# Editing a minibinder against a Megamonas acetyltransferase

The target is a GNAT-family acetyltransferase from Megamonas, possibly a single domain of the protein.

Target sequence: MNIVYSQEKNFTAEALLDFFTKSGNPDAKYGEALVKAMNNSTVIHAWDKDADEIAALISVIDDGATTAYIRYLIVAPNYRGKGINDELIAQVKAKYADYPFVYAFAPDDFHASFFTKLGFNVIDNMKVLAR

Starting binder sequence: SALPPEEASAAYARLKELLEGVRQRNGLTEEEIQDGLNRVLDAVPDGYTEEEVNQVLEDFLREKGNLDDPDDRAAAAEMKELLRLFAETWNASQ

Modelled complex:
């Protein structure tokens, strides 16, 4: 196993969708729409040079200046327990260090705790509205 | 099986409550208990086995708690069950 980190989008649509499928993320069902979304996002991925595959990725929707939203943080099953997600988050924190607004959404307090231990704060006085 | 969001939040609150009990019984600082919480929760997304997560918890309690105290043993048993549920919930969300 030989992990390297990259912001270059040199993965194929097939490799990306296979990664989401193997990782159990249901958004693989969006197919080409997911690929388009990832191509329009900032993506930092962990690459296993020995296996020639995506091990993990973090994707961020950002405006290049003030606002960033961490949309995905995914580590494939075979690559868990190796500190890859901590390194991906560290690189995102460094990249967006001077942004005033960096957001993540968590479905519950357990998932939120992962971000708060890394310096994120819960915003209790705002509502998330979706249709 | 994975916990729905409300139950995952309640389980997380319960884990913190159990650790607060350990803190008070053993005279630990808030920093020491926060470090323990971080250690056991970090093992869950890192893909540790149930046995390995349990060992992380036991090592913390051996260092900072008192496993001869029946209250700390009861807390440990409940925390192991909560950590197992967290691992299932984490894996289902990936």
């Amino acid at each position: 196993m030989n992990i390297v980190y990259s912001q270059e989008k040199n993965f194929t649509a097939e490799a990306l969708l296979d990664f989401f499928t193997k990782s159990g993320n249901p958004d693989a069902k969006y197919g080409e729409a997911l690929v388009k979304a990832m191509n329009n996002s900032t993506v930092i991925h962990a690459w296993d040079k020995d296996a020639d595959e995506i091990a993990a990725l973090i994707s961020v929707i950002d405006d290049g200046a003030t606002t960033a939203y961490i949309r995905y943080l995914i580590v494939a099953p075979n690559y868990r327990g190796k500190g890859i997600n901590d390194e991906l988050i560290a690189q995102v924190k460094a990249k967006y260090a001077d942004y005033p607004f960096v957001y993540a959404f968590a479905p519950d307090d357990f998932h939120a705790s992962f971000f708060t231990k890394l310096g994120f704060n819960v915003i209790d006085n705002m509502k998330v509205l979706a249709r | 099986s994975a916990l729905p969001p409300e139950e995952a939040s309640a389980a997380y609150a319960r884990l913190k409550e159990l650790l607060e009990g350990v803190r008070q019984r053993n005279g630990l600082t808030e920093e020491e208990i926060q470090d323990g919480l971080n250690r056991v929760l970090d093992a869950v997304p890192d893909g540790y086995t149930e046995e390995e997560v349990n060992q992380v918890l036991e090592d913390f309690l051996r260092e900072k708690g008192n496993l001869d105290d029946p209250d700390d043993r009861a807390a440990a048993a409940e925390m192991k069950e909560l950590l197992r549920l967290f691992a299932e919930t984490w894996n289902a969300s990936q």

All structures and binding outcomes here are computed predictions, and none comes from a measurement.

## Binder helix 2 and the target helix

The first variant is P45F, in helix 2 of the binder, where the proline rests against target F114. Predicted affinity is much higher than for the starting design. The phenylalanine reaches target F110, S113, F114 and K117, and its backbone hydrogen bonds to target N85. Nearby, binder N38 and L41 come against target K117, and binder V44 meets target F110. The large ring probably covers a nonpolar face of the target helix that proline leaves mostly open. This variant becomes the working design.

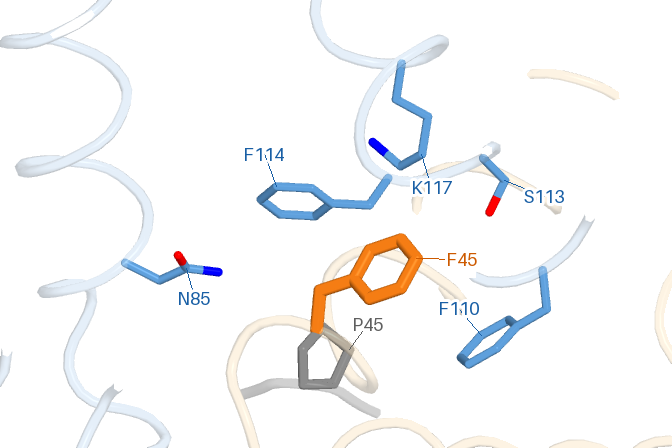
P45F, with the old side chain in gray, the new one in orange, and target N85, F110, S113, F114 and K117 in blue. These views use one predicted model apiece and draw its polar contacts as dashes; the text follows the consensus of the predictions, so the two can differ.

L41N replaces the helix 2 leucine that now lies against target K117. Predicted affinity is much lower than for the working design, so leucine stays. The binder cannot be placed reliably on the target, which leaves no new contacts to interpret. One possibility is that the polar amide is a poor partner for the hydrocarbon stem of the lysine.

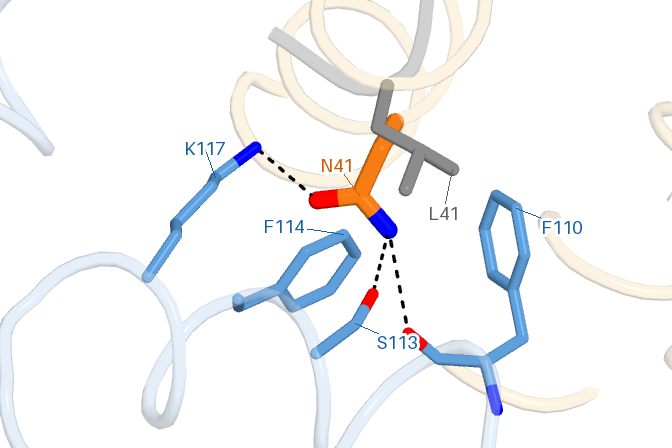
L41N, shown with target F110, S113, F114 and K117.

L41Q+N91Q changes that same leucine beside target K117, along with a helix 4 asparagine that hydrogen bonds to target R80. The pair has lower predicted affinity and is set aside. Binder Q91 keeps the bond to R80, while binder Q41 still touches K117 and adds a hydrogen bond to target S113. Binder N38 trades packing for a hydrogen bond to K117, and binder Q94 loses its bond to the backbone of target V75. New polar contacts may not make up for leucine's nonpolar surface, although the two edits are not separated.

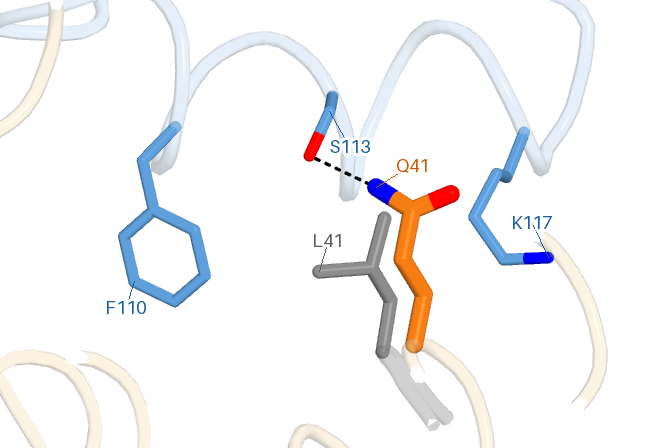
L41Q beside target F110, S113 and K117.

In P5G+L41Y, the binder gives up a helix 1 proline touching target P107 and the leucine touching target K117. Predicted affinity comes out much lower, and neither edit is kept. Binder G5 only grazes target P107 and D108, and binder Y41 hardly meets target S113, though binder D46 gains contact with target K82. Glycine may offer too little surface, or tyrosine may be the wrong shape for the space that leucine fills.

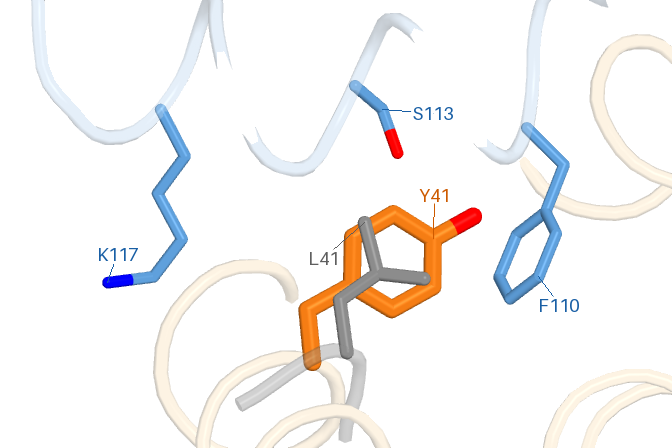
L41Y with target F110, S113 and K117.

## The binder's tail and the edges of the interface

F86L+S93W alters a helix 4 phenylalanine that contacts target F110, and a serine in the binder's tail that touches and hydrogen bonds to target H111. Predicted affinity is higher. Binder L86 maintains the F110 contact, while binder W93 spreads across target P107, H111 and F115. Elsewhere, binder N38 switches from packing to hydrogen bonding with target K117, and binder T89 leaves F110. The broad indole ring plausibly buries enough surface to outweigh the serine's lost bond, but neither edit is tested alone. Both join P45F in the working design.

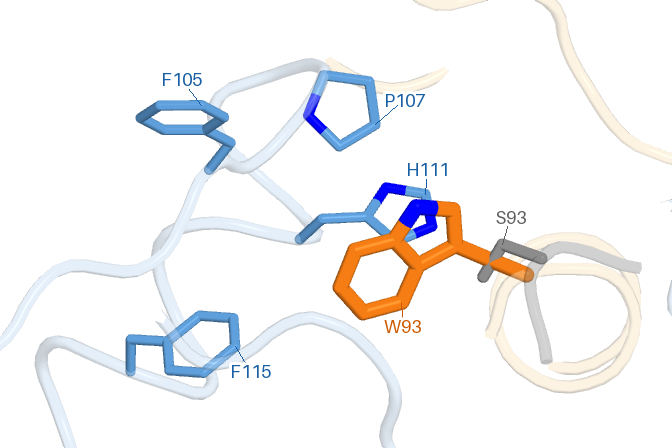
S93W among target F105, P107, H111 and F115.

S9T+N38D edits a helix 1 serine that touches target D109 and bonds to its backbone, plus the helix 2 asparagine bonded to target K117. Predicted affinity is about the same, and the working design stands. Binder T9 reproduces the serine's contacts, D38 forms a salt bridge with target K117, and binder L41 gains contact with target F110. The salt bridge may add little because binder D42 already pairs with that lysine.

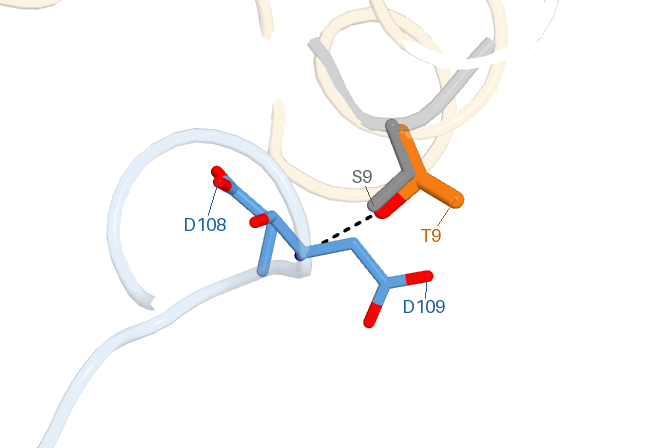
S9T next to target D108 and D109.

W93Y+Q94F changes two tail residues: the tryptophan on target P107, H111 and F115, and a glutamine that only brushes target N25, L73 and I74. There is little change in predicted affinity, and the edits are not adopted. Binder Y93 keeps the tryptophan's partners and hydrogen bonds to the backbone of target F105. Binder F94 lies against target Y72 and L73, with a backbone hydrogen bond to target N25, while binder V44 loses target F110. Position 93 seems to accept either aromatic ring, unless the two edits offset each other.

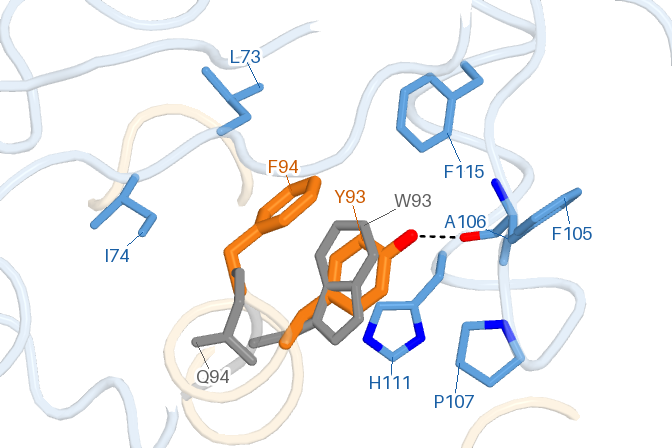
W93Y and Q94F, with target L73, I74, F105, P107, H111 and F115.

S9N+E88H combines a change to the serine at target D109 with one to a helix 4 glutamate that has no lasting target contact. Predicted affinity holds level, so neither is carried forward. Binder N9 still touches D109 and bonds to its backbone, and binder H88 finds no steady partner. Target F110 gains binder L41 and T89 as neighbors and loses V44. The backbone bond appears to be within reach of several small polar side chains.

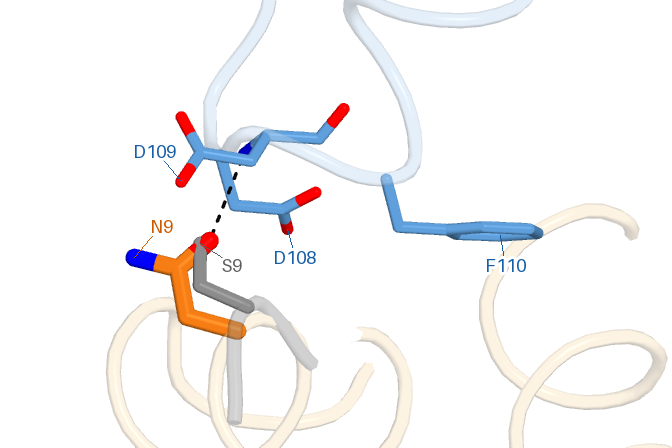
S9N with target D108, D109 and F110.

G36V replaces a helix 2 glycine that makes no regular contact with the target. Predicted affinity is essentially unchanged, and glycine remains. The valine also stays off the target, although binder N38 gains a backbone hydrogen bond to target K117 and binder L41 meets target F110. Added nonpolar bulk probably offers little where there is no target surface to cover.

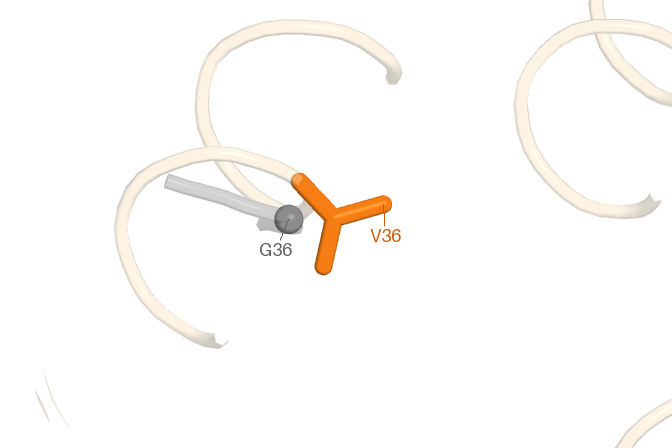
G36V, with no target residue near enough to draw.

## Around target F110

Y12H+N38D changes the helix 1 tyrosine lying across target D109, F110 and S113, together with the asparagine bonded to target K117. The variant roughly matches the working design in predicted affinity and does not replace it. Binder H12 touches only F110, and binder D38 again forms a salt bridge with K117. Since both variants containing N38D come out level, a simple reading is that neither this bridge nor the tyrosine's wider reach matters much.

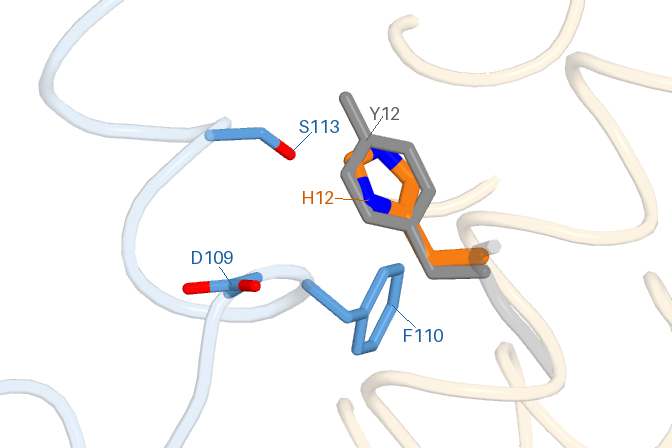
Y12H facing target D109, F110 and S113.

A8H+Y12F makes two changes in helix 1, at the alanine against target D108 and the tyrosine against target D109, F110 and S113. Predicted affinity is lower, and both are dropped. Binder F12 retains the tyrosine's partners, and binder H8 hydrogen bonds to D108. Binder L41 and T89 gain contacts, but S9 loses its hold on target D109, including the backbone bond, and binder P5 leaves target P107. The larger residue at position 8 may push the start of helix 1 away, though Y12F could also contribute.

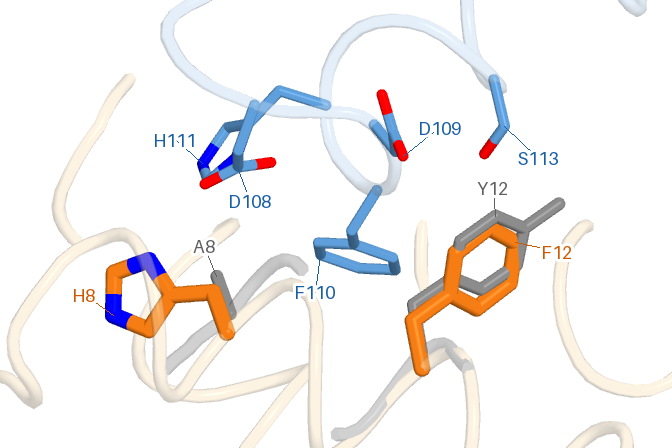
A8H and Y12F, with target D108, D109, F110, H111 and S113.

F45L+Q94F replaces the helix 2 ring that spans target F110, S113, F114 and K117, and the terminal glutamine that skims target N25, L73 and I74. The result is a much lower predicted affinity, leaving the working design as it is. Binder L45 reaches only F110 and F114 and lacks the backbone bond to target N85. Binder N38 and V44 lose their contacts too, while F94 settles against target L73 and F114. Because Q94F is tolerated alongside W93Y, F45L is the likelier cause. Position 45 seems to need the breadth of a ring as well as nonpolar character.

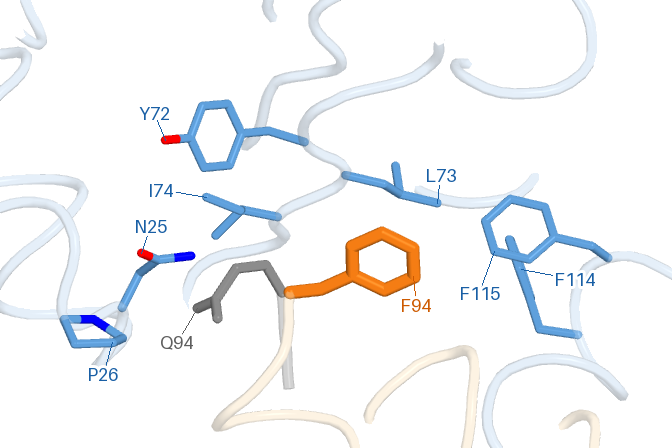
Q94F, with target residues including N25, Y72, L73, I74 and F114.

A8V+L86K edits the alanine beside target D108 and the helix 4 leucine on target F110. Predicted affinity is much lower, and the pair is discarded. Binder V8 touches D108 and F110, binder K86 still touches F110, and binder L41 joins them there, while binder P5 loses target P107. Placing a charge by a nonpolar ring is probably costly, since the lysine may have to shed water. Valine may also crowd helix 1, as both variants that enlarge position 8 lose the P107 contact.

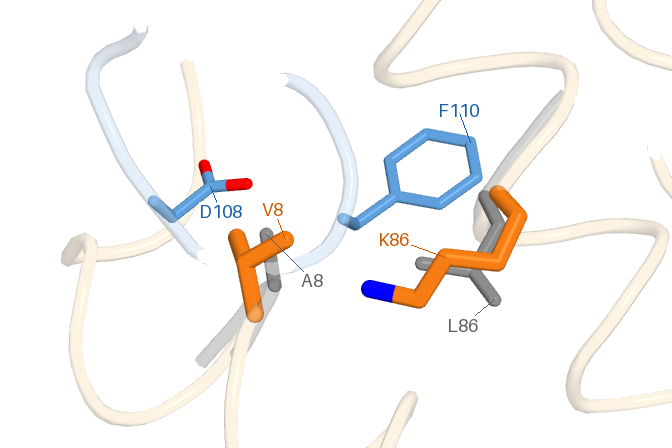
A8V and L86K near target D108 and F110.

L41S+L86F changes the binder leucines that contact target K117 and F110, respectively. This variant has much lower predicted affinity, so both leucines stay. Binder S41 scarcely reaches K117, the restored F86 contacts target F110, and binder T89 gains target H111. The reversion at position 86 may account for some of the loss. Still, every variant that replaces binder L41, whether with N, Q, Y or S, fares worse, which suggests a need for a medium-sized aliphatic side chain there.

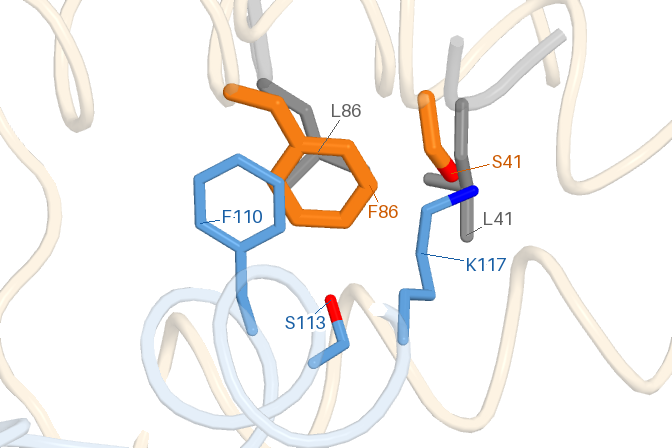
L41S and L86F, with target F110, S113 and K117.

## Contacts near target D109 and K117, and a binder loop

S9D puts an acid in place of the serine that touches target D109 and bonds to its backbone. Predicted affinity hardly moves, and serine is retained. Binder D9 lies against target D108 and D109 and hydrogen bonds to the backbones of target D109 and F110. Binder Q94 gains a backbone bond to target N25, and binder V44 loses F110. Aspartate suits the exposed backbone NH groups at the start of a helix, but repulsion from the two target acids may cancel that benefit.

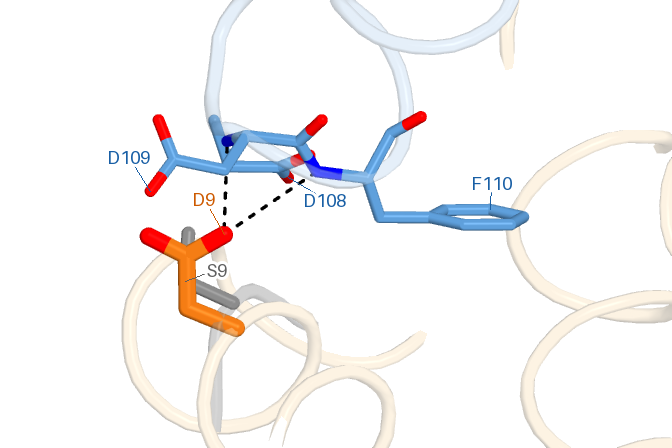
S9D alongside target D108, D109 and F110.

N38A+L86I exchanges the asparagine bonded to target K117 and the leucine resting on target F110. Predicted affinity ends up lower, and neither edit is taken. Binder A38 makes only faint contact with K117, while binder I86 remains on F110. The lost polar contact is a plausible cause, and would fit the tolerance for aspartate at position 38. Isoleucine, which branches closer to the backbone, might also sit less well in helix 4.

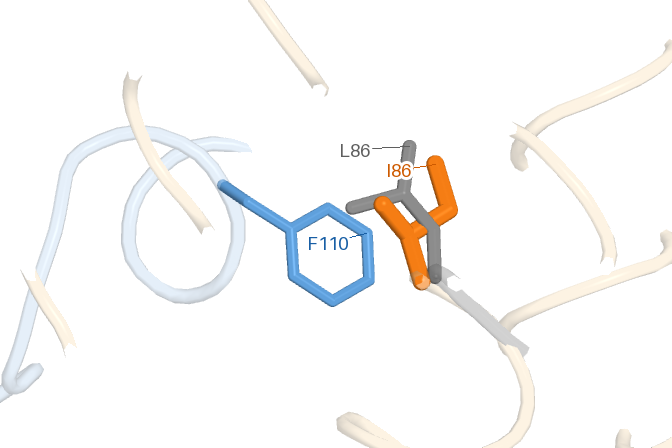
L86I beside target F110.

N66D changes a binder loop asparagine with no persistent target contact. Predicted affinity stays about where it is, and the edit is left out. The aspartate has no steady target partner either, though binder D46 gains a hydrogen bond to the backbone of target K82. The new charge is probably too far from the interface to matter.

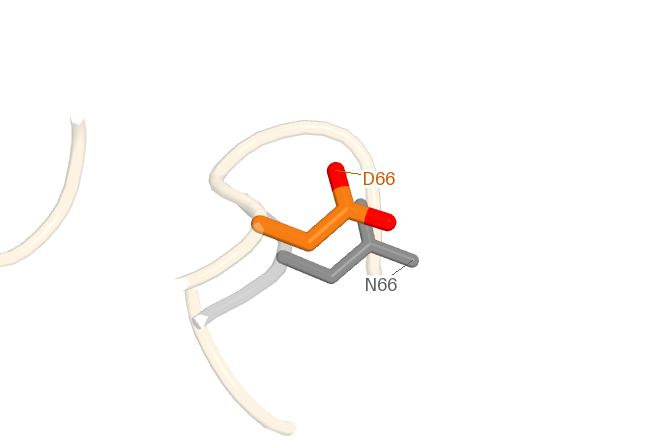
N66D, with no target residue close enough to be shown.

Y12L replaces the helix 1 tyrosine that contacts target D109, F110 and S113. Predicted affinity is similar to that of the working design, which keeps its tyrosine. Binder L12 holds on to D109 and F110 but not S113, and binder D46 bonds to the backbone of target K82. This single edit suggests that position 12 needs neither a hydroxyl nor a ring, which adds to the suspicion that A8H drives the loss in A8H+Y12F.

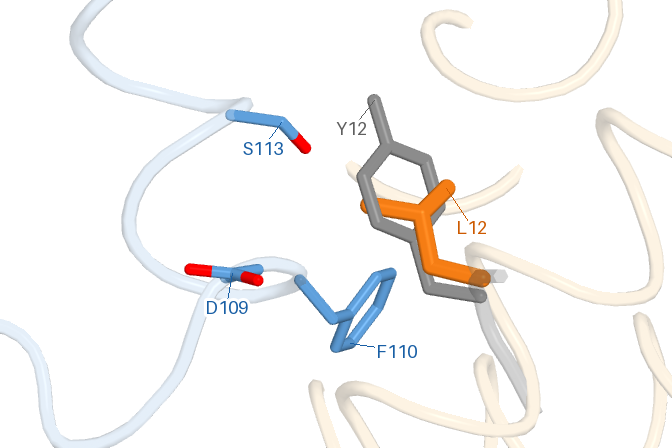
Y12L with target D109, F110 and S113.

## The whole interface

The best design overall is P45F+F86L+S93W. Its predicted affinity is much higher than that of the starting design, and its interface is modelled with confidence.

Final binder sequence: SALPPEEASAAYARLKELLEGVRQRNGLTEEEIQDGLNRVLDAVFDGYTEEEVNQVLEDFLREKGNLDDPDDRAAAAEMKELLRLLAETWNAWQ

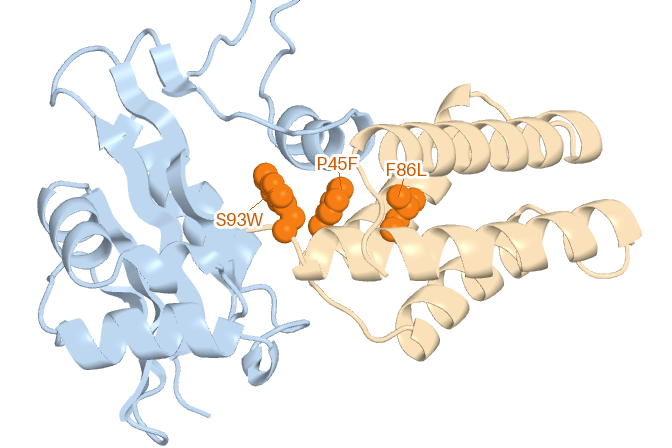
The final complex, with the target in pale blue, the binder in pale orange, and side chains that differ from the start as orange spheres.

The predictions favor a binder that covers the target helix from F110 to K117 with well-fitted nonpolar side chains. The clearest preference is for phenylalanine at binder position 45, supported by leucine at 41 against target K117. Leucine at binder position 86 and tryptophan at 93 are favored as a pair, the first on target F110 and the second over target P107, H111 and F115, where tyrosine may also serve. Binder W90 contacts the same helix and binder D42 pairs with target K117, though neither is tested by an edit.

Around this core, the predictions favor a small residue at binder position 8, a small hydrogen-bonding one at 9, a side chain at 12 that reaches target F110, and a polar partner for target K117 at 38. They argue against shrinking binder F45 or making position 41 polar or bulky and, less certainly, against enlarging position 8 or placing a charge at 86. Extra polar bonds at the edges and edits away from the target bring no clear gain in predicted affinity.